The binder covers a largely helical surface of a STAS domain-containing protein from Cerasicoccus. A polar region formed by threonine, asparagine, serine and arginine side chains lies beside a hydrophobic patch bordered by lysines. The binder meets this surface with its second and third helices.

Target sequence: MKLNIDSIELSNGRITCFLNGVLDTNTSLQFDEYIHTRLSPKVKAVALDLKDLNYISSAGLRSFAKLRREMTSRGGQLVFANLSPQVEKVFDIVKAIPLREVFSSTAEMDAYLKNVQEGV

Starting binder: MIEEEIKEVKEKRDKVLEMARESLPEKELKDLEELFSIFMKEVDKQEKLAKKLKGSPGYPLALKKLLNAIDGFRIVADELIPYLKEKKENQ

The predicted pose of the binder on its target:
């Protein structure tokens, strides 16, 4: 299985990434590298659209946890949208990601990030 | 050492599952057991691949993949422990 990643970068320090495929021990390395090359100091929000992410392993959860720690350390946000039922179940079981950072649409995610940036 | 890392992760798995049996309803316990089984199968697979590649140019990458899977499990387990303790105390 493979992972394809597309992204949209905005001038206000926001990156939205669209993950298609699986996050396993192989593809989590691809994800980490993809994020590393795009996570300049000015980036304050990373949004992950998981609509087409069908599977996540412990290595994938590690990648998300590391990214969350990095975004927290810079005073930024990591948020998720459009989880598949399988991935949503994993998040619920592992308790690793607060549900308030997960959105059912890109529009809801965009509205949340706009409000957080304005309130900060 | 890799052998120590594998031993530690299996001990942590067993500790978390024991805590879960004491604090979680049957359905949640089964879901957790199934998820942990899947994660540990991936760790076992990566351990076999790393051992196969030892001494070759592919070993450093194989080792990194194994350690990432172990670390991911460790992160999950560490988040679950305080949750399970609180759940038991509220019984």
């Amino acid at each position: 299985m493979k992972l394809n990643i597309d992204s949209i970068e905005l001038s206000n320090g926001r990156i939205t990434c669209f993950l298609n495929g699986v996050l396993d021990t192989n593809t989590s390395l691809q994800f980490d590298e993809y994020i590393h090359t795009r996570l300049s100091p000015k980036v304050k929000a990373v949004a992950l659209d998981l609509k087409d992410l069908n599977y996540i392993s412990s290595a994938g959860l590690r990648s998300f946890a590391k990214l969350r720690r990095e975004m927290t350390s810079r005073g930024g946000q990591l948020v998720f949208a459009n989880l598949s039922p399988q991935v949503e179940k994993v998040f619920d079981i592992v308790k690793a990601i607060p549900l308030r950072e997960v959105f059912s649409s890109t529009a809801e995610m965009d509205a949340y990030l706009k409000n957080v940036q304005e309130g900060v | 050492m890799i052998e120590e890392e594998i031993k530690e992760v299996k001990e942590k798995r067993d500790k978390v599952l024991e805590m879960a049996r004491e604090s979680l309803p049957e359905k949640e316990l089964k879901d957790l057991e199934e998820l942990f089984s899947i994660f540990m199968k991936e760790v076992d697979k990566q351990e076999k691949l790393a051992k196969k590649l030892k001494g070759s140019p592919g070993y450093p990458l194989a080792l990194k993949k194994l350690l990432n899977a172990i670390d991911g499990f460790r992160i999950v387990a560490d988040e679950l422990i305080p949750y399970l303790k609180e759940k038991k105390e509220n019984q």

All structures here are computed, and each outcome reflects a prediction about the interface rather than a measured affinity. Mutations always refer to the binder, and each mutant is built from, and compared with, the current lead, which is initially the starting design.

## Mutant 1: N68F

N68F is predicted to diminish binding sharply. Asn68, on binder helix 3, packs against target Arg62 and hydrogen bonds to it. Phenylalanine keeps the packing and also reaches target Leu29, but cannot form the bond. The added nonpolar contact apparently does not compensate for leaving the arginine without this polar partner.

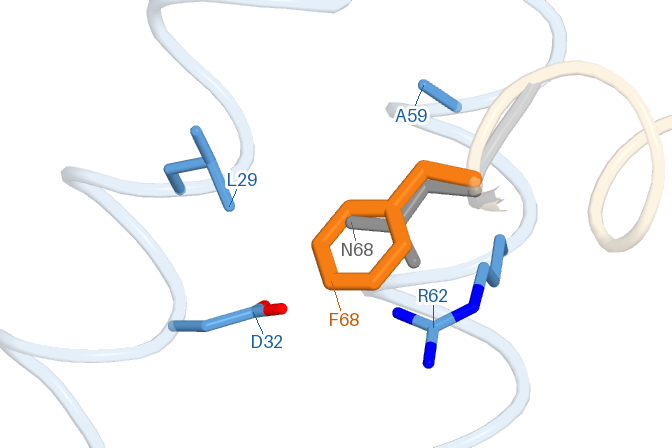
N68F near target Leu29 and Arg62, with the old side chain gray, the new one orange and target residues blue. These views use one predicted model apiece and draw its polar contacts as dashes; some don't hold up in repeat predictions, and the text doesn't count them.

## Mutant 2: L35F, K65M, L80F

With L35F, K65M and L80F together, predicted binding is greatly reduced, and no reliable complex emerges. In the current lead, binder Leu35 rests on target Val90 and Ile93, Leu80 on Val94, and Lys65 hydrogen bonds to Asn26. The rings may crowd the hydrophobic patch, and methionine cannot replace the amino group, but these effects cannot be separated.

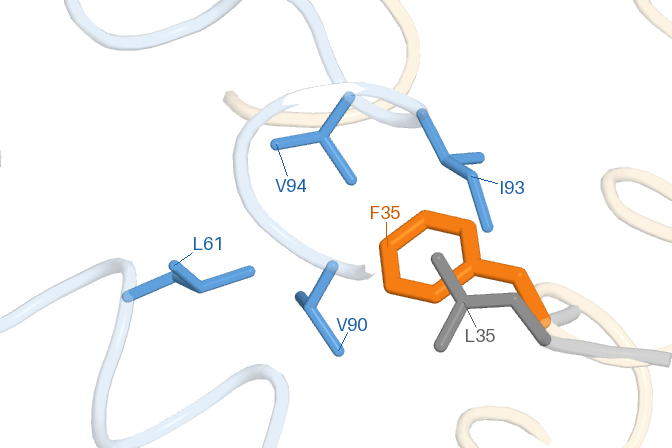
L35F overlaid on the current lead's pose, near target Val90, Ile93 and Val94.

## Mutant 3: E42R, K64L, D71W

The combination of E42R, K64L and D71W ranks far lower, with its placement on the target uncertain. It replaces a hydrogen bond partner of target Thr25 (Glu42), a side chain lying against target Leu29 (Lys64) and a salt bridge partner of target Arg62 (Asp71). Losing both acids could be costly, although no mutation is isolated.

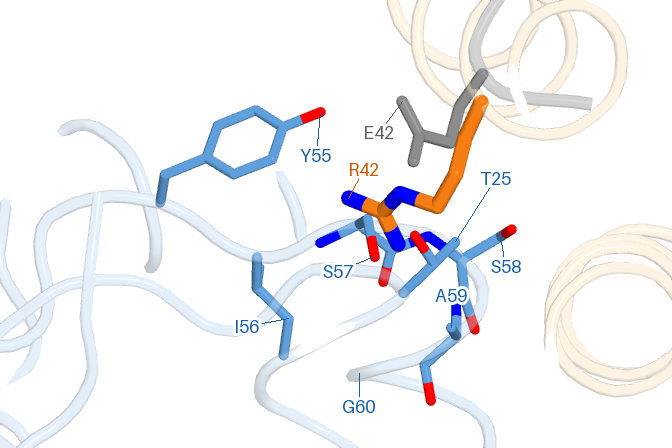
E42R overlaid on the current lead's pose, near target Thr25, Tyr55 and Ser57.

## Mutant 4: G72A

G72A is predicted to diminish binding severely, and no dependable pose remains. Gly72, on binder helix 3, only grazes target Ser58 and Arg62. Alanine normally stabilizes a helix, so a plausible explanation is that the helix passes too close to the target to admit even a methyl group.

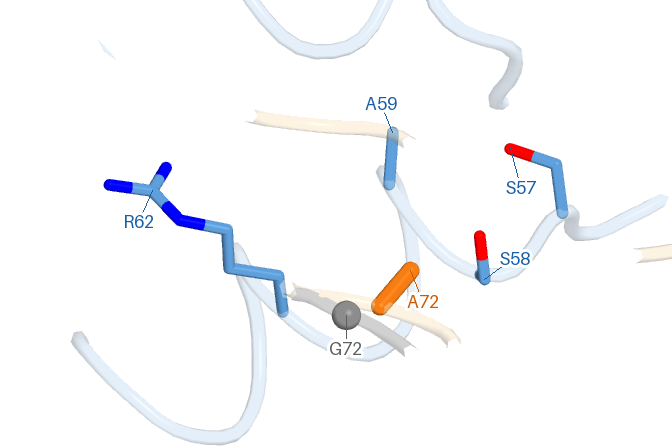
G72A overlaid on the current lead's pose, near target Ser58, Ala59 and Arg62.

## Mutant 5: L32S

Predicted binding is much reduced by L32S, and the model cannot place the binder with confidence. Leu32, on binder helix 2, lies against target Ile93. The short, polar serine offers little hydrocarbon surface, either to that isoleucine or to neighbouring residues of the binder.

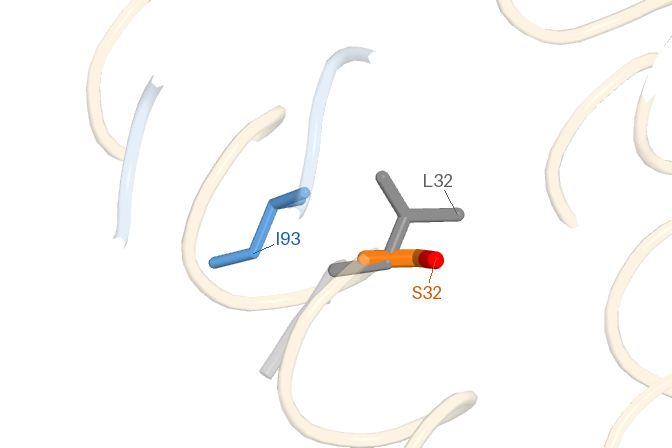
L32S overlaid on the current lead's pose, beside target Ile93.

## Mutant 6: F39Y

F39Y ranks far lower and yields no trustworthy complex. Phe39, on binder helix 2, sits against target Ser57, Ser58 and Leu61. Tyrosine adds only a hydroxyl, which suggests that the site lacks either room or a hydrogen bond partner for it.

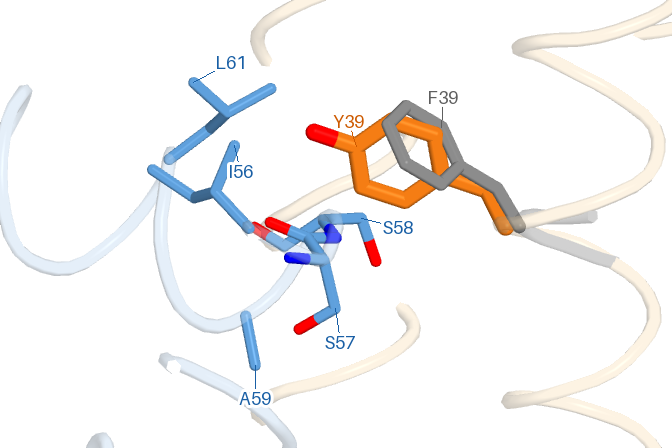
F39Y overlaid on the current lead's pose, near target Ser57, Ser58 and Leu61.

## Mutant 7: E42D

E42D is predicted to boost binding, and this mutant becomes the current lead. The shorter acid on binder helix 2 keeps the hydrogen bond to target Thr25 but no longer packs against it, and binder Lys65 loses its packing on target Asn26. Aspartate has less flexibility to give up on binding, but the contacts themselves do not explain the gain.

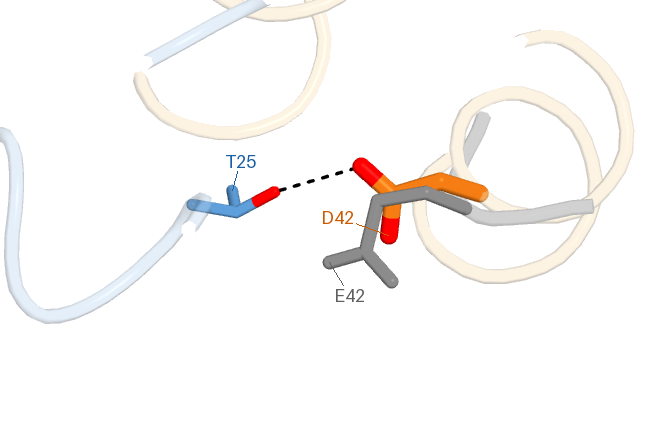
E42D beside target Thr25.

## Mutant 8: G72P

With G72P, predicted binding is drastically reduced and the pose becomes uncertain. Proline puts a ring where glycine skims target Ser58 and Arg62, and it removes a backbone hydrogen bond donor from binder helix 3. Together with G72A, this suggests that the position has no room for a side chain.

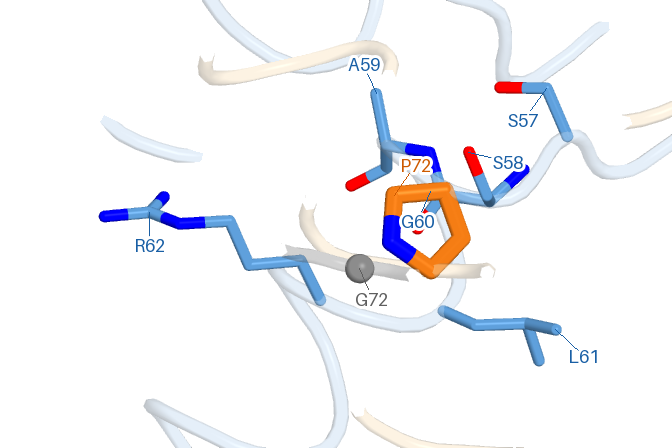
G72P overlaid on the current lead's pose, near target Ser58, Leu61 and Arg62.

## Mutant 9: F39Y, K65R, E79K

The mutant carrying F39Y, K65R and E79K ranks much lower, without a credible docked structure. K65R enlarges the group that bonds to target Asn26, and E79K reverses a charge beside target Ala96. F39Y alone had a similar effect earlier and may suffice here, so little can be concluded about the other two.

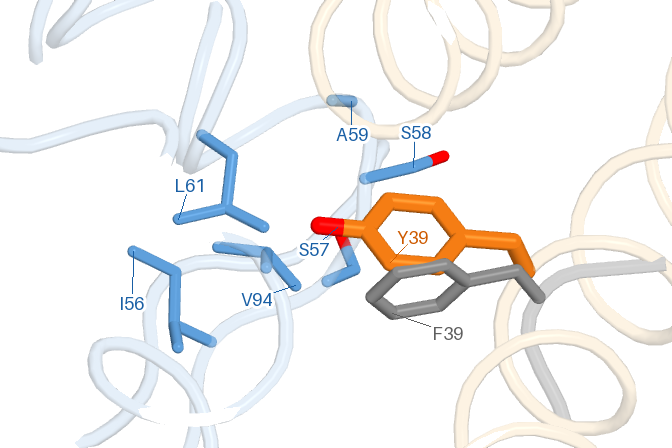
F39Y overlaid on the current lead's pose, near target Ser57, Leu61 and Val94.

## Mutant 10: L32I, D42E, Y83E

Together, L32I, D42E and Y83E are predicted to diminish binding greatly, leaving the binder's position unresolved. L32I changes the branching against target Ile93, D42E undoes the earlier gain at target Thr25, and Y83E removes a ring lying against target Lys95. The starting design docks with Glu42, so the reversion alone is unlikely to explain the loss.

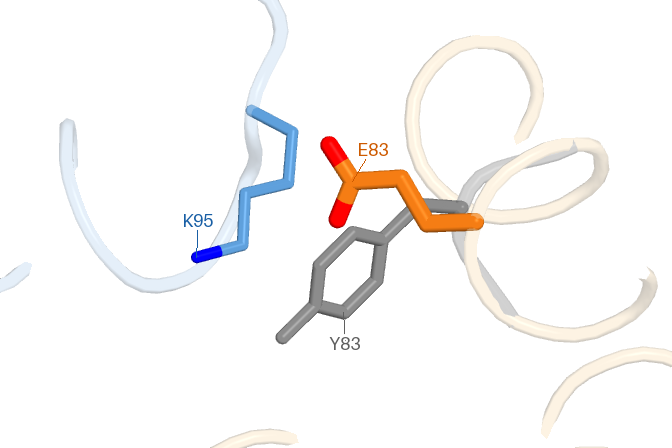
Y83E overlaid on the current lead's pose, beside target Lys95.

## Mutant 11: L32K, K65L, E79S

Predicted binding is reduced by L32K, K65L and E79S. Binder Lys32 still contacts target Ile93 and adds a hydrogen bond to its backbone, while Ser79 stays against target Ala96. Binder Leu65 packs against target Thr25, Asn26 and Leu29 but forfeits the hydrogen bond to Asn26, one possible cause of the decline.

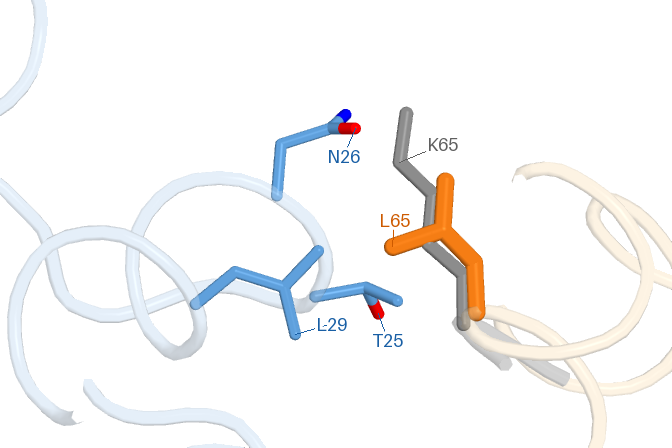
K65L beside target Thr25, Asn26 and Leu29.

## Mutant 12: L49I, A69D, D71E

With L49I, A69D and D71E, predicted binding is improved, and all three are carried into the current lead. Binder Asp69 keeps alanine's backbone hydrogen bond to target Ser58 and gains packing and a hydrogen bond with target Thr25. Glu71 preserves the salt bridge to target Arg62, position 49 has no steady target contact before or after, and binder Leu80 loses a contact with target Lys95. The new bond to Thr25 is a plausible contributor, although no mutant tests A69D alone.

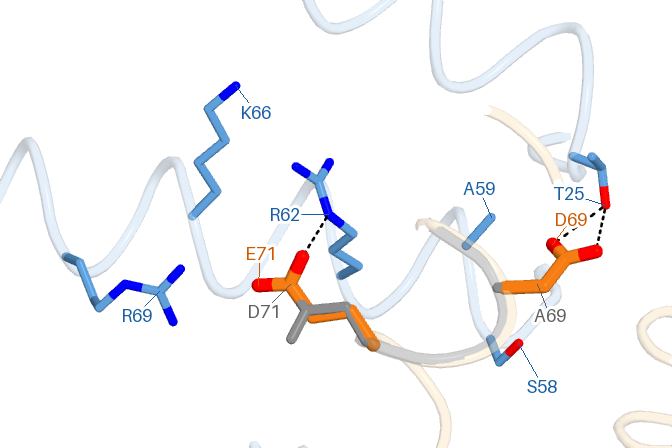
A69D and D71E near target Thr25, Ser58 and Arg62.

## Mutant 13: K85E

K85E leaves predicted binding essentially unchanged and is not retained. Neither lysine nor glutamate at this helix 3 position makes a lasting contact with the target, which probably explains why a charge reversal is tolerated.

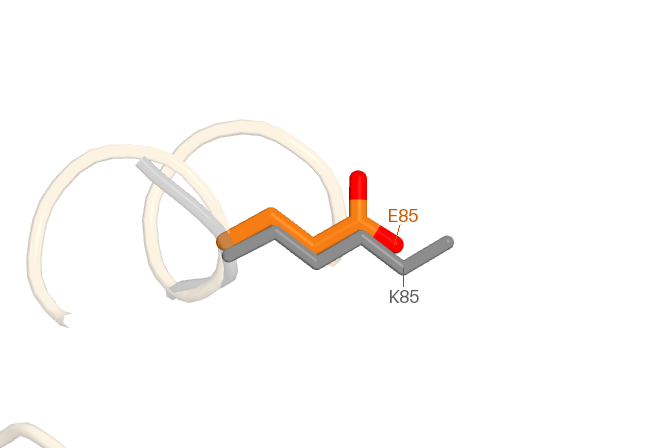
K85E, with no target residue near enough to be drawn.

## Mutant 14: L61I, E71K, Y83N

The set L61I, E71K and Y83N ranks lower. Binder position 61 only brushes target Leu29 in either form. Lys71 replaces the salt bridge to target Arg62 with a nearby like charge, and Asn83 gives up most of tyrosine's contact with target Lys95. Repulsion and lost packing could both contribute.

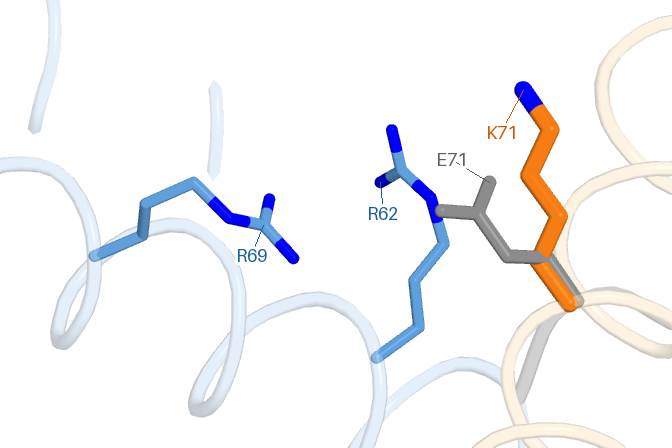
E71K near target Arg62 and Arg69.

## Mutant 15: D31E

D31E ranks about level with the current lead, which keeps Asp31. Glutamate on binder helix 2 still lies against target Lys89 and Ile93 but loses the salt bridge to Lys89, while binder Leu80 regains contact with target Lys95. This particular salt bridge appears dispensable.

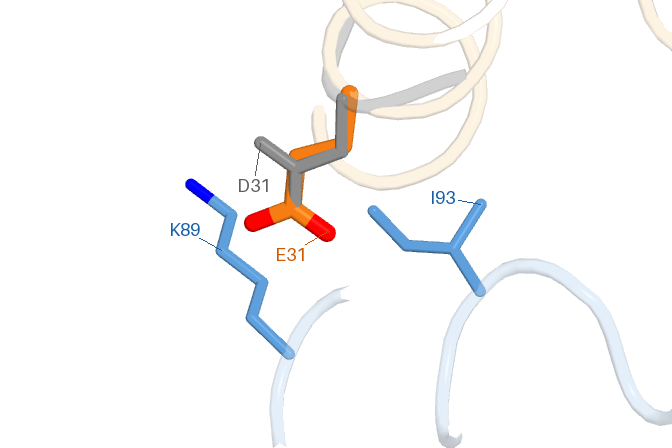
D31E beside target Lys89 and Ile93.

## Mutant 16: L32K

For L32K alone, predicted binding is about the same, and Leu32 stays. Lysine makes only marginal contact with target Ile93. Binder Asp31 stops packing against target Lys89, and binder Leu80 reaches Lys95. The contacts do not explain why lysine is tolerated when serine, in the starting design, is not, although its longer hydrocarbon stem may help. The result points toward K65L or E79S as the source of the decline in mutant 11.

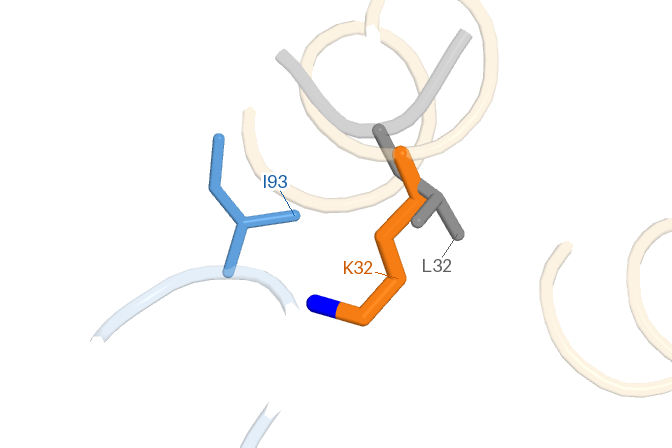
L32K beside target Ile93.

## Mutant 17: F73L

F73L has no clear effect on predicted binding and is not carried forward. Both side chains on binder helix 3 make only glancing contact with target Ser58, and binder Leu80 again picks up Lys95. The aromatic ring seems to contribute little to the interface.

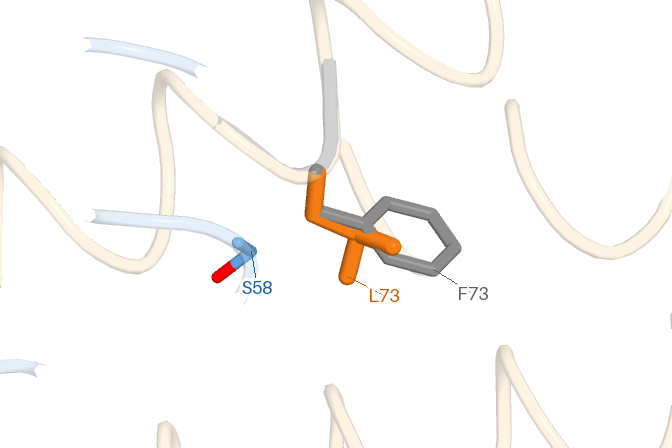
F73L beside target Ser58.

## Mutant 18: D42E

With D42E, predicted binding is effectively unchanged, so Asp42 remains. In the current lead, binder Asp42 now hydrogen bonds to target Tyr55, whereas glutamate bonds to target Thr25. Aspartate's earlier advantage thus appears to depend on context, perhaps because binder Asp69 now also engages Thr25.

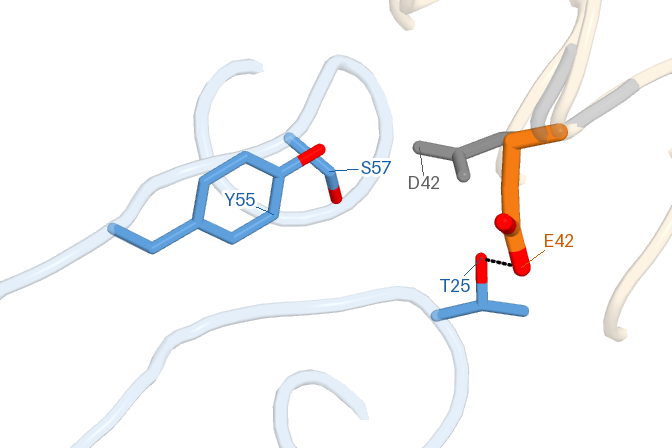
D42E near target Thr25, Tyr55 and Ser57.

## What the predictions favor

The best design overall is mutant 12, which carries E42D, L49I, A69D and D71E. It ranks higher than the starting design, and its interface is predicted with confidence.

Final binder: MIEEEIKEVKEKRDKVLEMARESLPEKELKDLEELFSIFMKDVDKQEKIAKKLKGSPGYPLALKKLLNDIEGFRIVADELIPYLKEKKENQ

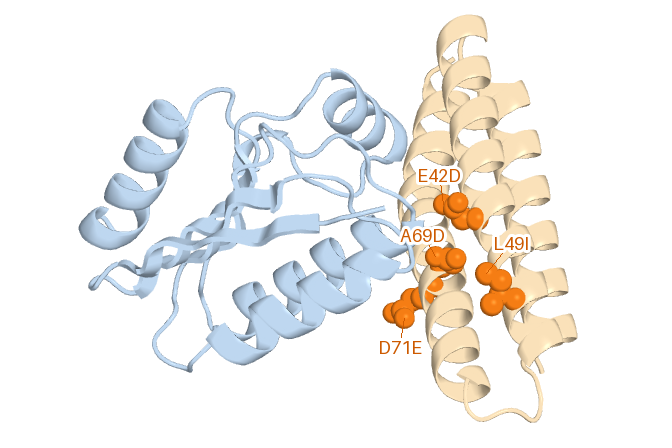
The final complex, with the target pale blue, the binder pale orange and the side chains that differ from the start as orange spheres.

In the polar region, the predictions favor hydrogen bonding and complementary charge. Binder Asn68 and an acid at 71 pair with target Arg62, Asp69 with Thr25, and Lys65 with Asn26, while an acid at 42 reaches Tyr55 or Thr25. Of these, only positions 68 and 42 are tested singly.

The closest-fitting positions appear to be binder Phe39, against target Ser57, Ser58 and Leu61, and Gly72, which seems to need the absence of a side chain. Binder Leu32, Leu35 and Val76 cover the target's Val90, Ile93 and Val94 patch, with Tyr83 against Lys95 at its edge. Position 32 accepts leucine or lysine, and positions 31, 73 and 85 tolerate the substitutions tried.

The predictions argue against a hydroxyl on the ring at 39, added bulk at 72, serine at 32 and phenylalanine in place of Asn68. On the weaker evidence of combined mutations, they also disfavor a positive charge facing target Arg62 and a nonpolar residue at binder position 65.